Designing a minibinder against a MerR family transcriptional regulator

The target is a MerR family transcriptional regulator from Gammaproteobacteria.

Target sequence: MKIGEFSRVTGVSARMLRYYEQEGLIHPAREPSGYRNYSAEEANRVKSMVLLNRAGLPLSVIRDVISCVPQIAPATPLCDVLQAKIRQHMAQIDQQLDVLTDSRQRLAGLLREGGQ

Starting binder sequence: GEDEDEDEDEDENLNDEEFERALERAERRSDRLIREMLALLARGAPRAEIRAVMARLDRLADRFLRLRAQFPDDERLGRSIEHFMYYYPWFEEQ

Predicted complex (target, then binder):
């Protein structure tokens, strides 16, 4: 299918699809005219990659676990490598949350002093 | 002062110096537009303002894709695009 239909089926903008291709995450076939031709199998892979990316995993991490990505389904255990990457990323997010929470608390303290 | 919108098609076959300047400009635009959109969303700005900034984000996305096509292995460009693309699809959904 062409990029317009593939974008509608996957819910992923054409710009993001071109980005995924440039980063080696999808490999659409090329017609003799040069147009991209996407498969239904790629649609399932893209949906799974987007699920991970929207949850906060960078594409660099998703690339490292690409072999696990087609296996993401409800009630299906994630492969061990993907689980480890998710846990590692969650720990990084927790550190960022601690720093931001502290910063916000310090600013709130300044406002209490300046308000009275 | 939207002169950054006028550069989008002149960036083919860049030499190293031209590439460095183009990348620095794109990085500044990325930081500015991300902050602007986050501020608009935080205050619940009108849809017209959000759409105007989104159009500028779309043009910047296209510029990054063109630069990446020319410099597929440049590490600084790759990091700058990854930073921008962390926010961009989320902004598309708003």
């Amino acid at each position: 299918m062409k990029i317009g239909e593939f974008s509608r089926v996957t819910g992923v903008s054409a710009r993001m699809l071109r980005y995924y291709e440039q980063e080696g995450l999808i490999h659409p076939a090329r017609e003799p005219s040069g147009y991209r031709n996407y498969s239904a199998e790629e649609a399932n892979r893209v949906k799974s990659m987007v699920l991970l990316n929207r949850a906060g995993l960078p594409l660099s991490v998703i690339r490292d676990v690409i072999s696990c990505v087609p296996q993401i389904a409800p009630a299906t255990p994630l492969c061990d490598v993907l689980q480890a990457k998710i846990r590692q990323h969650m720990a990084q997010i927790d550190q960022q949350l601690d720093v931001l929470t502290d910063s916000r608390q310090r600013l709130a303290g300044l406002l209490r002093e300046g308000g009275q | 002062g939207e002169d950054e919108d006028e550069d989008e098609d002149e960036d083919e076959n860049l030499n190293d110096e031209e590439f460095e300047r183009a990348l620095e400009r794109a990085e500044r635009r990325s930081d500015r537009l991300i902050r602007e959109m986050l501020a608009l969303l935080a205050r619940g700005a009108p849809r017209a303002e959000i759409r105007a900034v989104m159009a500028r984000l779309d043009r910047l996305a296209d510029r990054f894709l063109r630069l990446r096509a020319q410099f597929p292995d440049d590490e600084r460009l790759g990091r700058s695009i990854e930073h921008f693309m962390y926010y961009y699809p989320w902004f598309e959904e708003q």

All structures and outcomes described here come from computational prediction, and none has been measured.

The starting binder is the first template, the best design so far, against which each mutant is compared. The edit L65N replaces Leu65, which sits in the binder's second helix and packs against the target's Arg15, Arg18 and Tyr19, with a backbone hydrogen bond to Gln22. The mutant ranks far worse. No reliable bound arrangement emerges, so its contacts cannot be described. A short, polar asparagine is probably a poor substitute for a leucine that covers an aromatic ring and the hydrocarbon stems of two arginines.

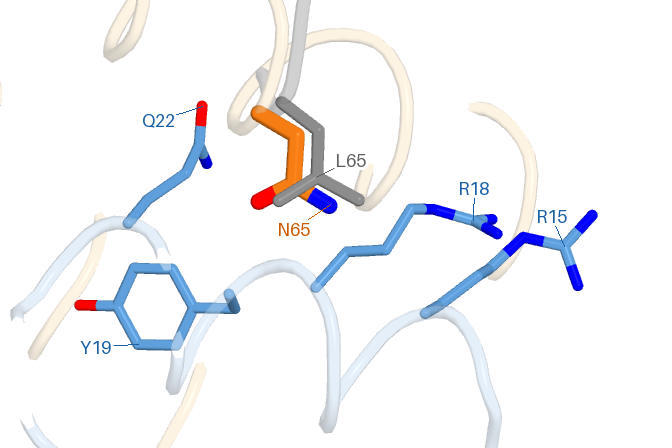
L65N beside the target's Arg15, Arg18, Tyr19 and Gln22, with the old side chain in gray, the new one in orange and target residues in blue. The close-ups each come from a single predicted structure, whose polar contacts are dashed; the discussion ignores those that don't recur across predictions.

In the binder's third helix, I81M changes an isoleucine that rests against the target's Tyr19. This edit is predicted to improve binding. Met81 touches the same tyrosine, so no new partner explains the gain, though a flexible, unbranched side chain may fit the ring more closely. The mutant becomes the template.

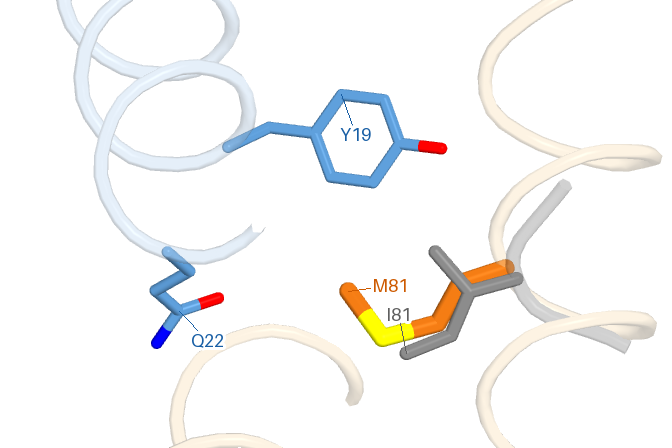
I81M with the target's Tyr19 and Gln22.

The binder's Asp58, in the second helix, packs against the target's Arg15 and forms a salt bridge with it. D58N keeps its shape but removes its charge. Predicted binding is essentially unchanged. Asn58 retains the packing without the salt bridge, which may be dispensable because the binder's Asp62 also pairs with that arginine. The template keeps aspartate.

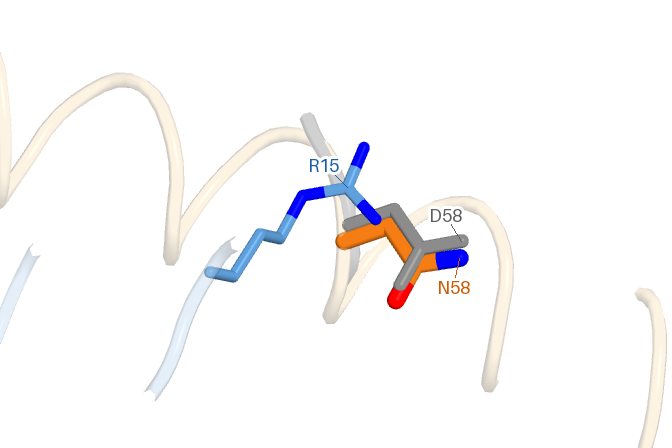
D58N with the target's Arg15.

P89G removes a proline in the third helix that lies against the target's Met16. The change is predicted to strengthen binding. Gly89 itself only grazes Met16 and Arg54, but other binder residues gain packing: Glu82 against the target's Leu59, and Tyr86 and Glu93 against Arg54. Proline constrains the backbone and disrupts helical hydrogen bonding, so removing it plausibly lets the helix settle onto the target. The template now carries I81M/P89G.

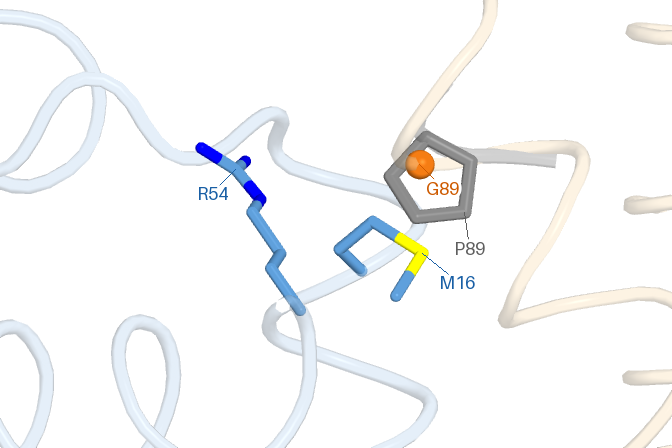
P89G with the target's Met16 and Arg54.

Further along that helix, Glu92 makes a hydrogen bond to Ser13 in a target loop, and E92S substitutes a smaller polar residue. The mutant ranks worse than the template. Ser92 scarcely touches Ser13, and the hydrogen bond is gone. Serine can form such bonds, but here it seems too short to reach its partner.

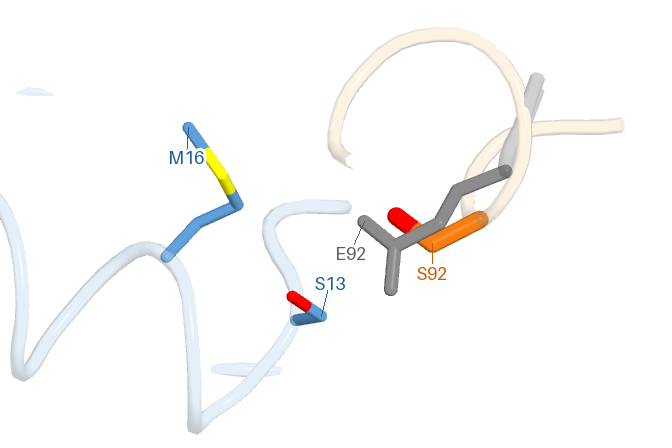
E92S with the target's Ser13 and Met16.

E93D shortens the neighboring glutamate, which packs against the target's Arg54 and forms a salt bridge with it. The ranking stays about level. Asp93 preserves both interactions, suggesting that the long, mobile arginine can meet an acid of either length. Glu93 stays in the template.

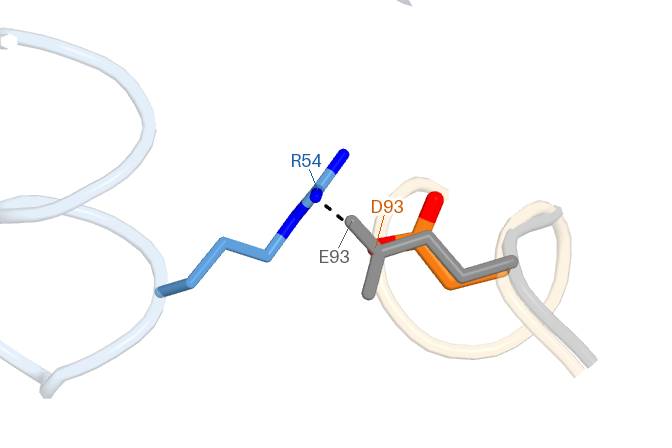
E93D with the target's Arg54.

E93F exchanges the same salt-bridging glutamate for an aromatic residue. This edit is predicted to weaken binding. Phe93 still lies against Arg54 but offers it no opposite charge. Elsewhere in the binder, Tyr86 loses its packing on Arg54, and Glu82 gives up packing on the target's Leu59 while gaining hydrogen bonds to Ser60. Taken with the aspartate result, this points to a preference for negative charge, although the neighboring shifts may contribute.

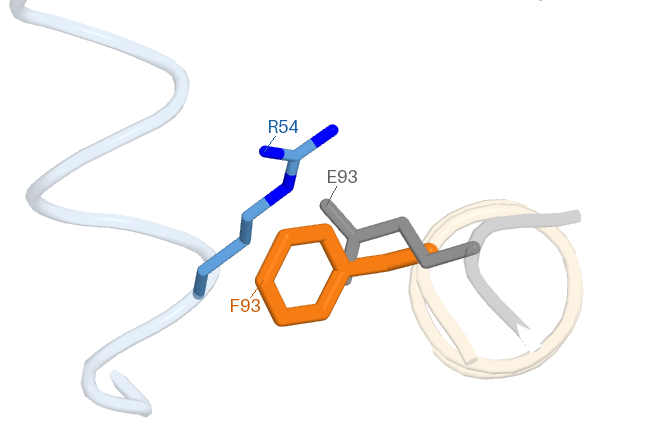
E93F with the target's Arg54.

L65M puts methionine in place of the leucine that covers the target's Arg15, Arg18 and Tyr19. It makes little difference to predicted binding. Met65 keeps those contacts and the backbone hydrogen bond to Gln22, and also packs against Gln22, while the binder's Tyr88 gains a hydrogen bond to Arg15. The contrast with asparagine suggests that a sizable nonpolar side chain matters more than its exact shape. Leucine is retained.

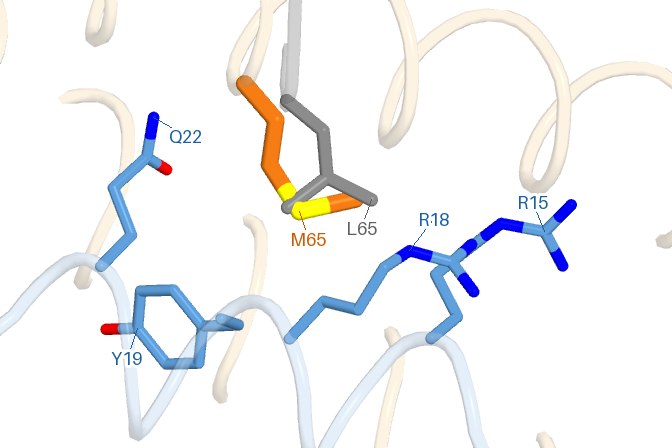
L65M with the target's Arg15, Arg18, Tyr19 and Gln22.

One turn earlier in the second helix, Ala61 makes only glancing contact with the target's Arg15. A61L enlarges it and is predicted to impair binding severely. Leu61 does pack against Arg15, but the binder's Asp62 stops doing so, and Leu65 loses its packing on both Arg15 and Arg18. New contacts from the binder's Glu82 to the target's Pro58 and Ser60 backbone do not compensate. The added bulk probably crowds Arg15 away from its established partners.

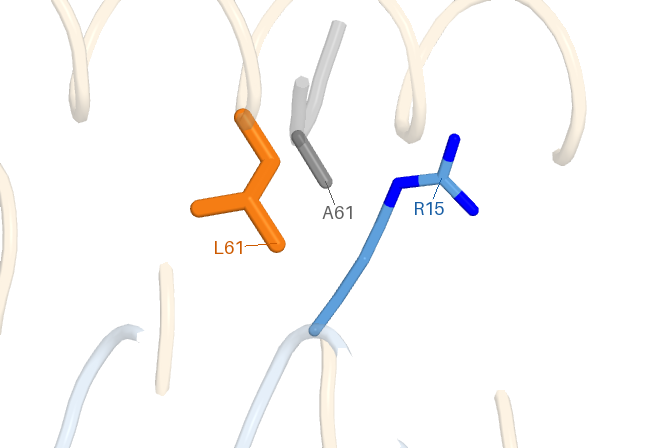
A61L with the target's Arg15.

Ala69, also in the second helix, just brushes the target's Gln22, and A69E gives it a longer, acidic side chain. The mutant ranks about the same as the template. Glu69 forms a new salt bridge with the target's Arg18, but such a pair, if exposed, may gain little more than it costs in lost interactions with water. The edit is not carried forward.

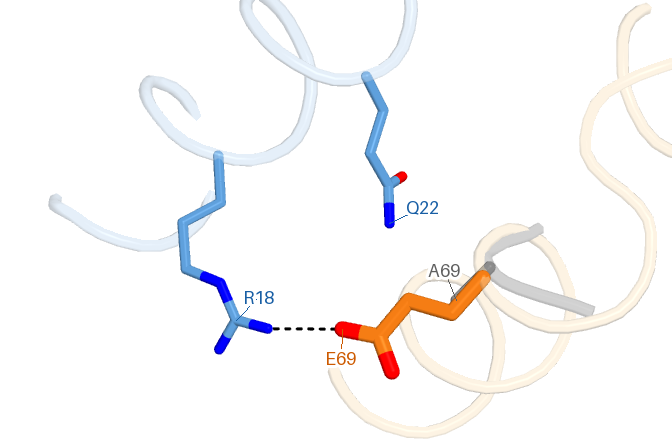
A69E with the target's Arg18 and Gln22.

In the third helix, Met85 packs against the target's Met16 and Tyr19. M85Q substitutes a polar side chain of similar length. The mutant ranks far worse. Gln85 keeps both contacts and also reaches the target's Leu59, while the binder's Asp58 and Glu82 gain backbone hydrogen bonds with Arg15 and Ser60, respectively. The likely problem is the kind of contact: an amide placed among largely nonpolar groups sheds water without finding good hydrogen-bonding partners.

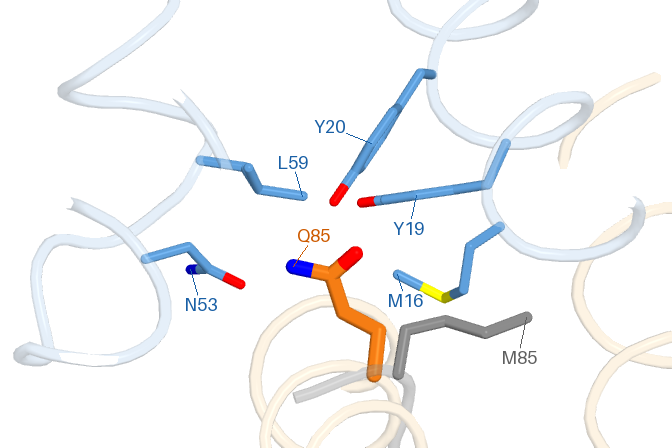
M85Q with the target's Met16, Tyr19, Tyr20, Asn53 and Leu59.

E92H places an imidazole ring where the binder's glutamate hydrogen bonds to the target's Ser13. It is predicted to weaken binding. His92 rests against the serine without forming that bond, and a new backbone hydrogen bond between the binder's Asp58 and the target's Arg15 does not offset the change. As with serine at this position, the missing bond to Ser13 is the probable cause.

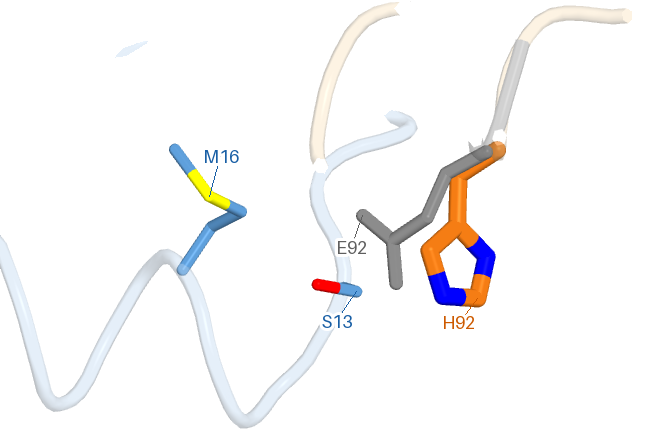
E92H with the target's Ser13 and Met16.

The template's Glu82, in the third helix, packs against the target's Leu59 and hydrogen bonds to its backbone. E82D shortens it by one methylene group, and the mutant ranks worse. Asp82 loses both interactions, bonding instead to the target's Tyr19 and lying close to the like-charged Glu23. Lost reach and charge repulsion probably both count. The same shortening is tolerated at position 93, perhaps because an arginine side chain adjusts more readily than a backbone.

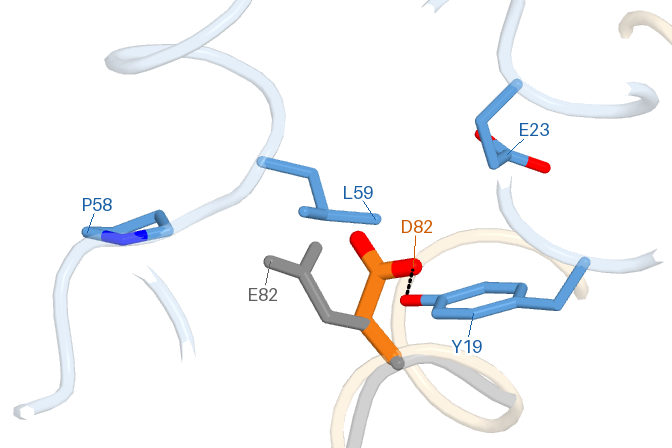
E82D with the target's Tyr19, Glu23, Pro58 and Leu59.

E92Q converts the glutamate that bonds to the target's Ser13 into an uncharged amide of the same length. Predicted binding holds steady. Gln92 keeps the hydrogen bond, and the binder's Glu82 gains packing against the target's Pro58. Position 92 therefore seems to need a well-placed hydrogen-bonding group more than a negative charge. The template keeps glutamate.

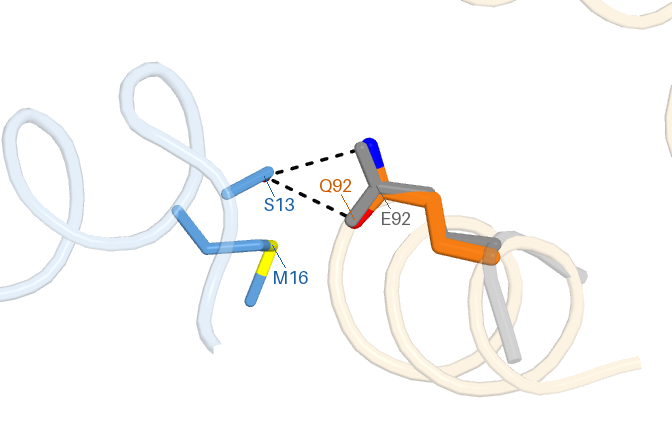
E92Q with the target's Ser13 and Met16.

D58N is now made in the I81M/P89G template, where Asp58 still packs against the target's Arg15 and pairs with its charge. There is no appreciable change in rank. Asn58 again keeps the packing and loses the salt bridge, so this charge appears dispensable with either proline or glycine at position 89. The edit is not adopted.

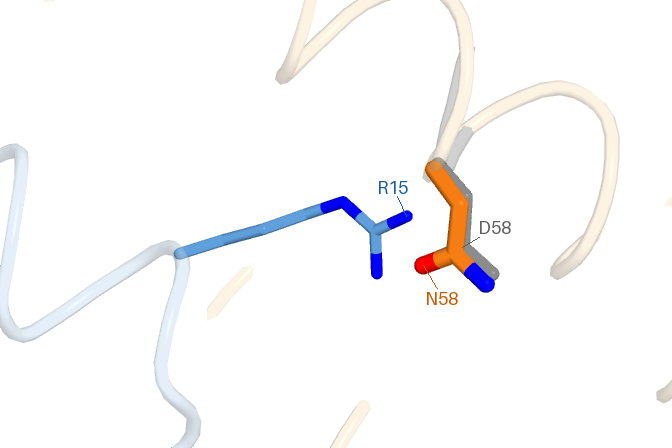
D58N in the I81M/P89G template, with the target's Arg15.

E82I puts a branched, nonpolar residue in place of the glutamate that contacts the target's Leu59 and its backbone. The edit is predicted to impair binding greatly. Ile82 leaves Leu59 and only skims Tyr19, and the binder's Tyr86 no longer packs against Arg54. The binder's Asp58 and Gly89 gain backbone hydrogen bonds with Arg15 and Arg54, respectively, without making up the loss. Like aspartate, isoleucine fails to preserve the Leu59 interactions, which suggests that both length and a polar tip are needed.

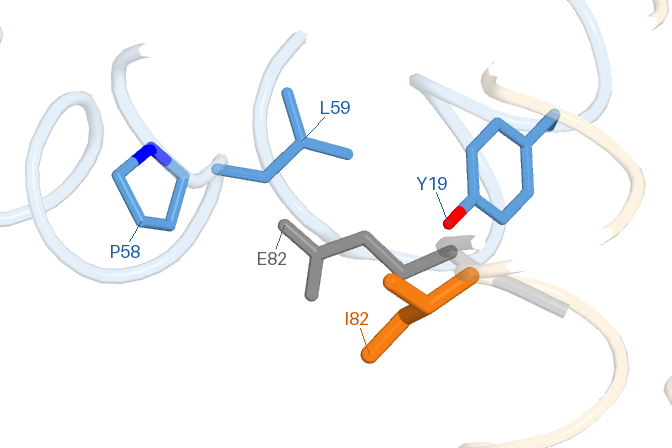
E82I with the target's Tyr19, Pro58 and Leu59.

E92K reverses the charge of the binder's hydrogen-bonding partner for the target's Ser13. This mutant ranks worse. Lys92 makes no bond to the serine and brings its positive charge near the target's Arg15. Repulsion may add to the penalty, but the lost hydrogen bond is the feature shared with the serine and histidine mutants.

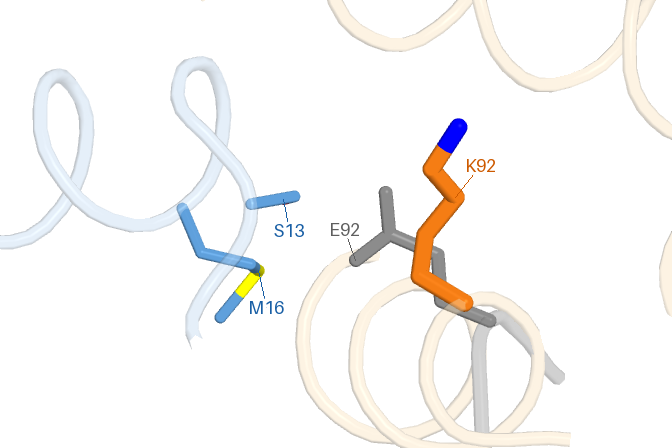
E92K with the target's Ser13 and Met16.

The best design overall is I81M/P89G. It ranks far better than the starting binder, and its interface is predicted with confidence.

Final binder sequence: GEDEDEDEDEDENLNDEEFERALERAERRSDRLIREMLALLARGAPRAEIRAVMARLDRLADRFLRLRAQFPDDERLGRSMEHFMYYYGWFEEQ

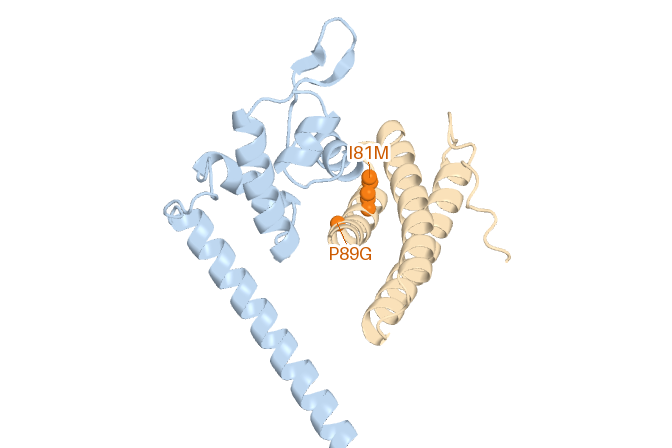
The final complex, with the target in pale blue, the binder in pale orange and the side chains that differ from the start as orange spheres.

Against this target, the predictions favor a nonpolar core over Met16, Tyr19 and the stems of Arg15 and Arg18. The binder supplies it with leucine or methionine at 65, methionine at 85, and methionine in preference to isoleucine at 81, with Tyr88 alongside. They also favor leaving room: alanine rather than leucine at 61, and glycine rather than proline at 89, which appears to help Tyr86 and its neighbors meet the target.

Around that core, the predictions favor glutamate at 82 to reach the Leu59 backbone, glutamate or glutamine at 92 to bond with Ser13, and either acidic residue at 93 to pair with Arg54. The binder's Asp62 and Arg68 form salt bridges with the target's Arg15 and Glu23, but neither is tested by an edit. Removing the salt bridge at 58 or adding one at 69 makes little predicted difference. The changes to avoid are polar amides at 65 and 85, added bulk at 61, loss of the hydrogen bonds at 82 and 92, an aromatic ring in place of the acid at 93, and like charges near the target's Arg15 or Glu23.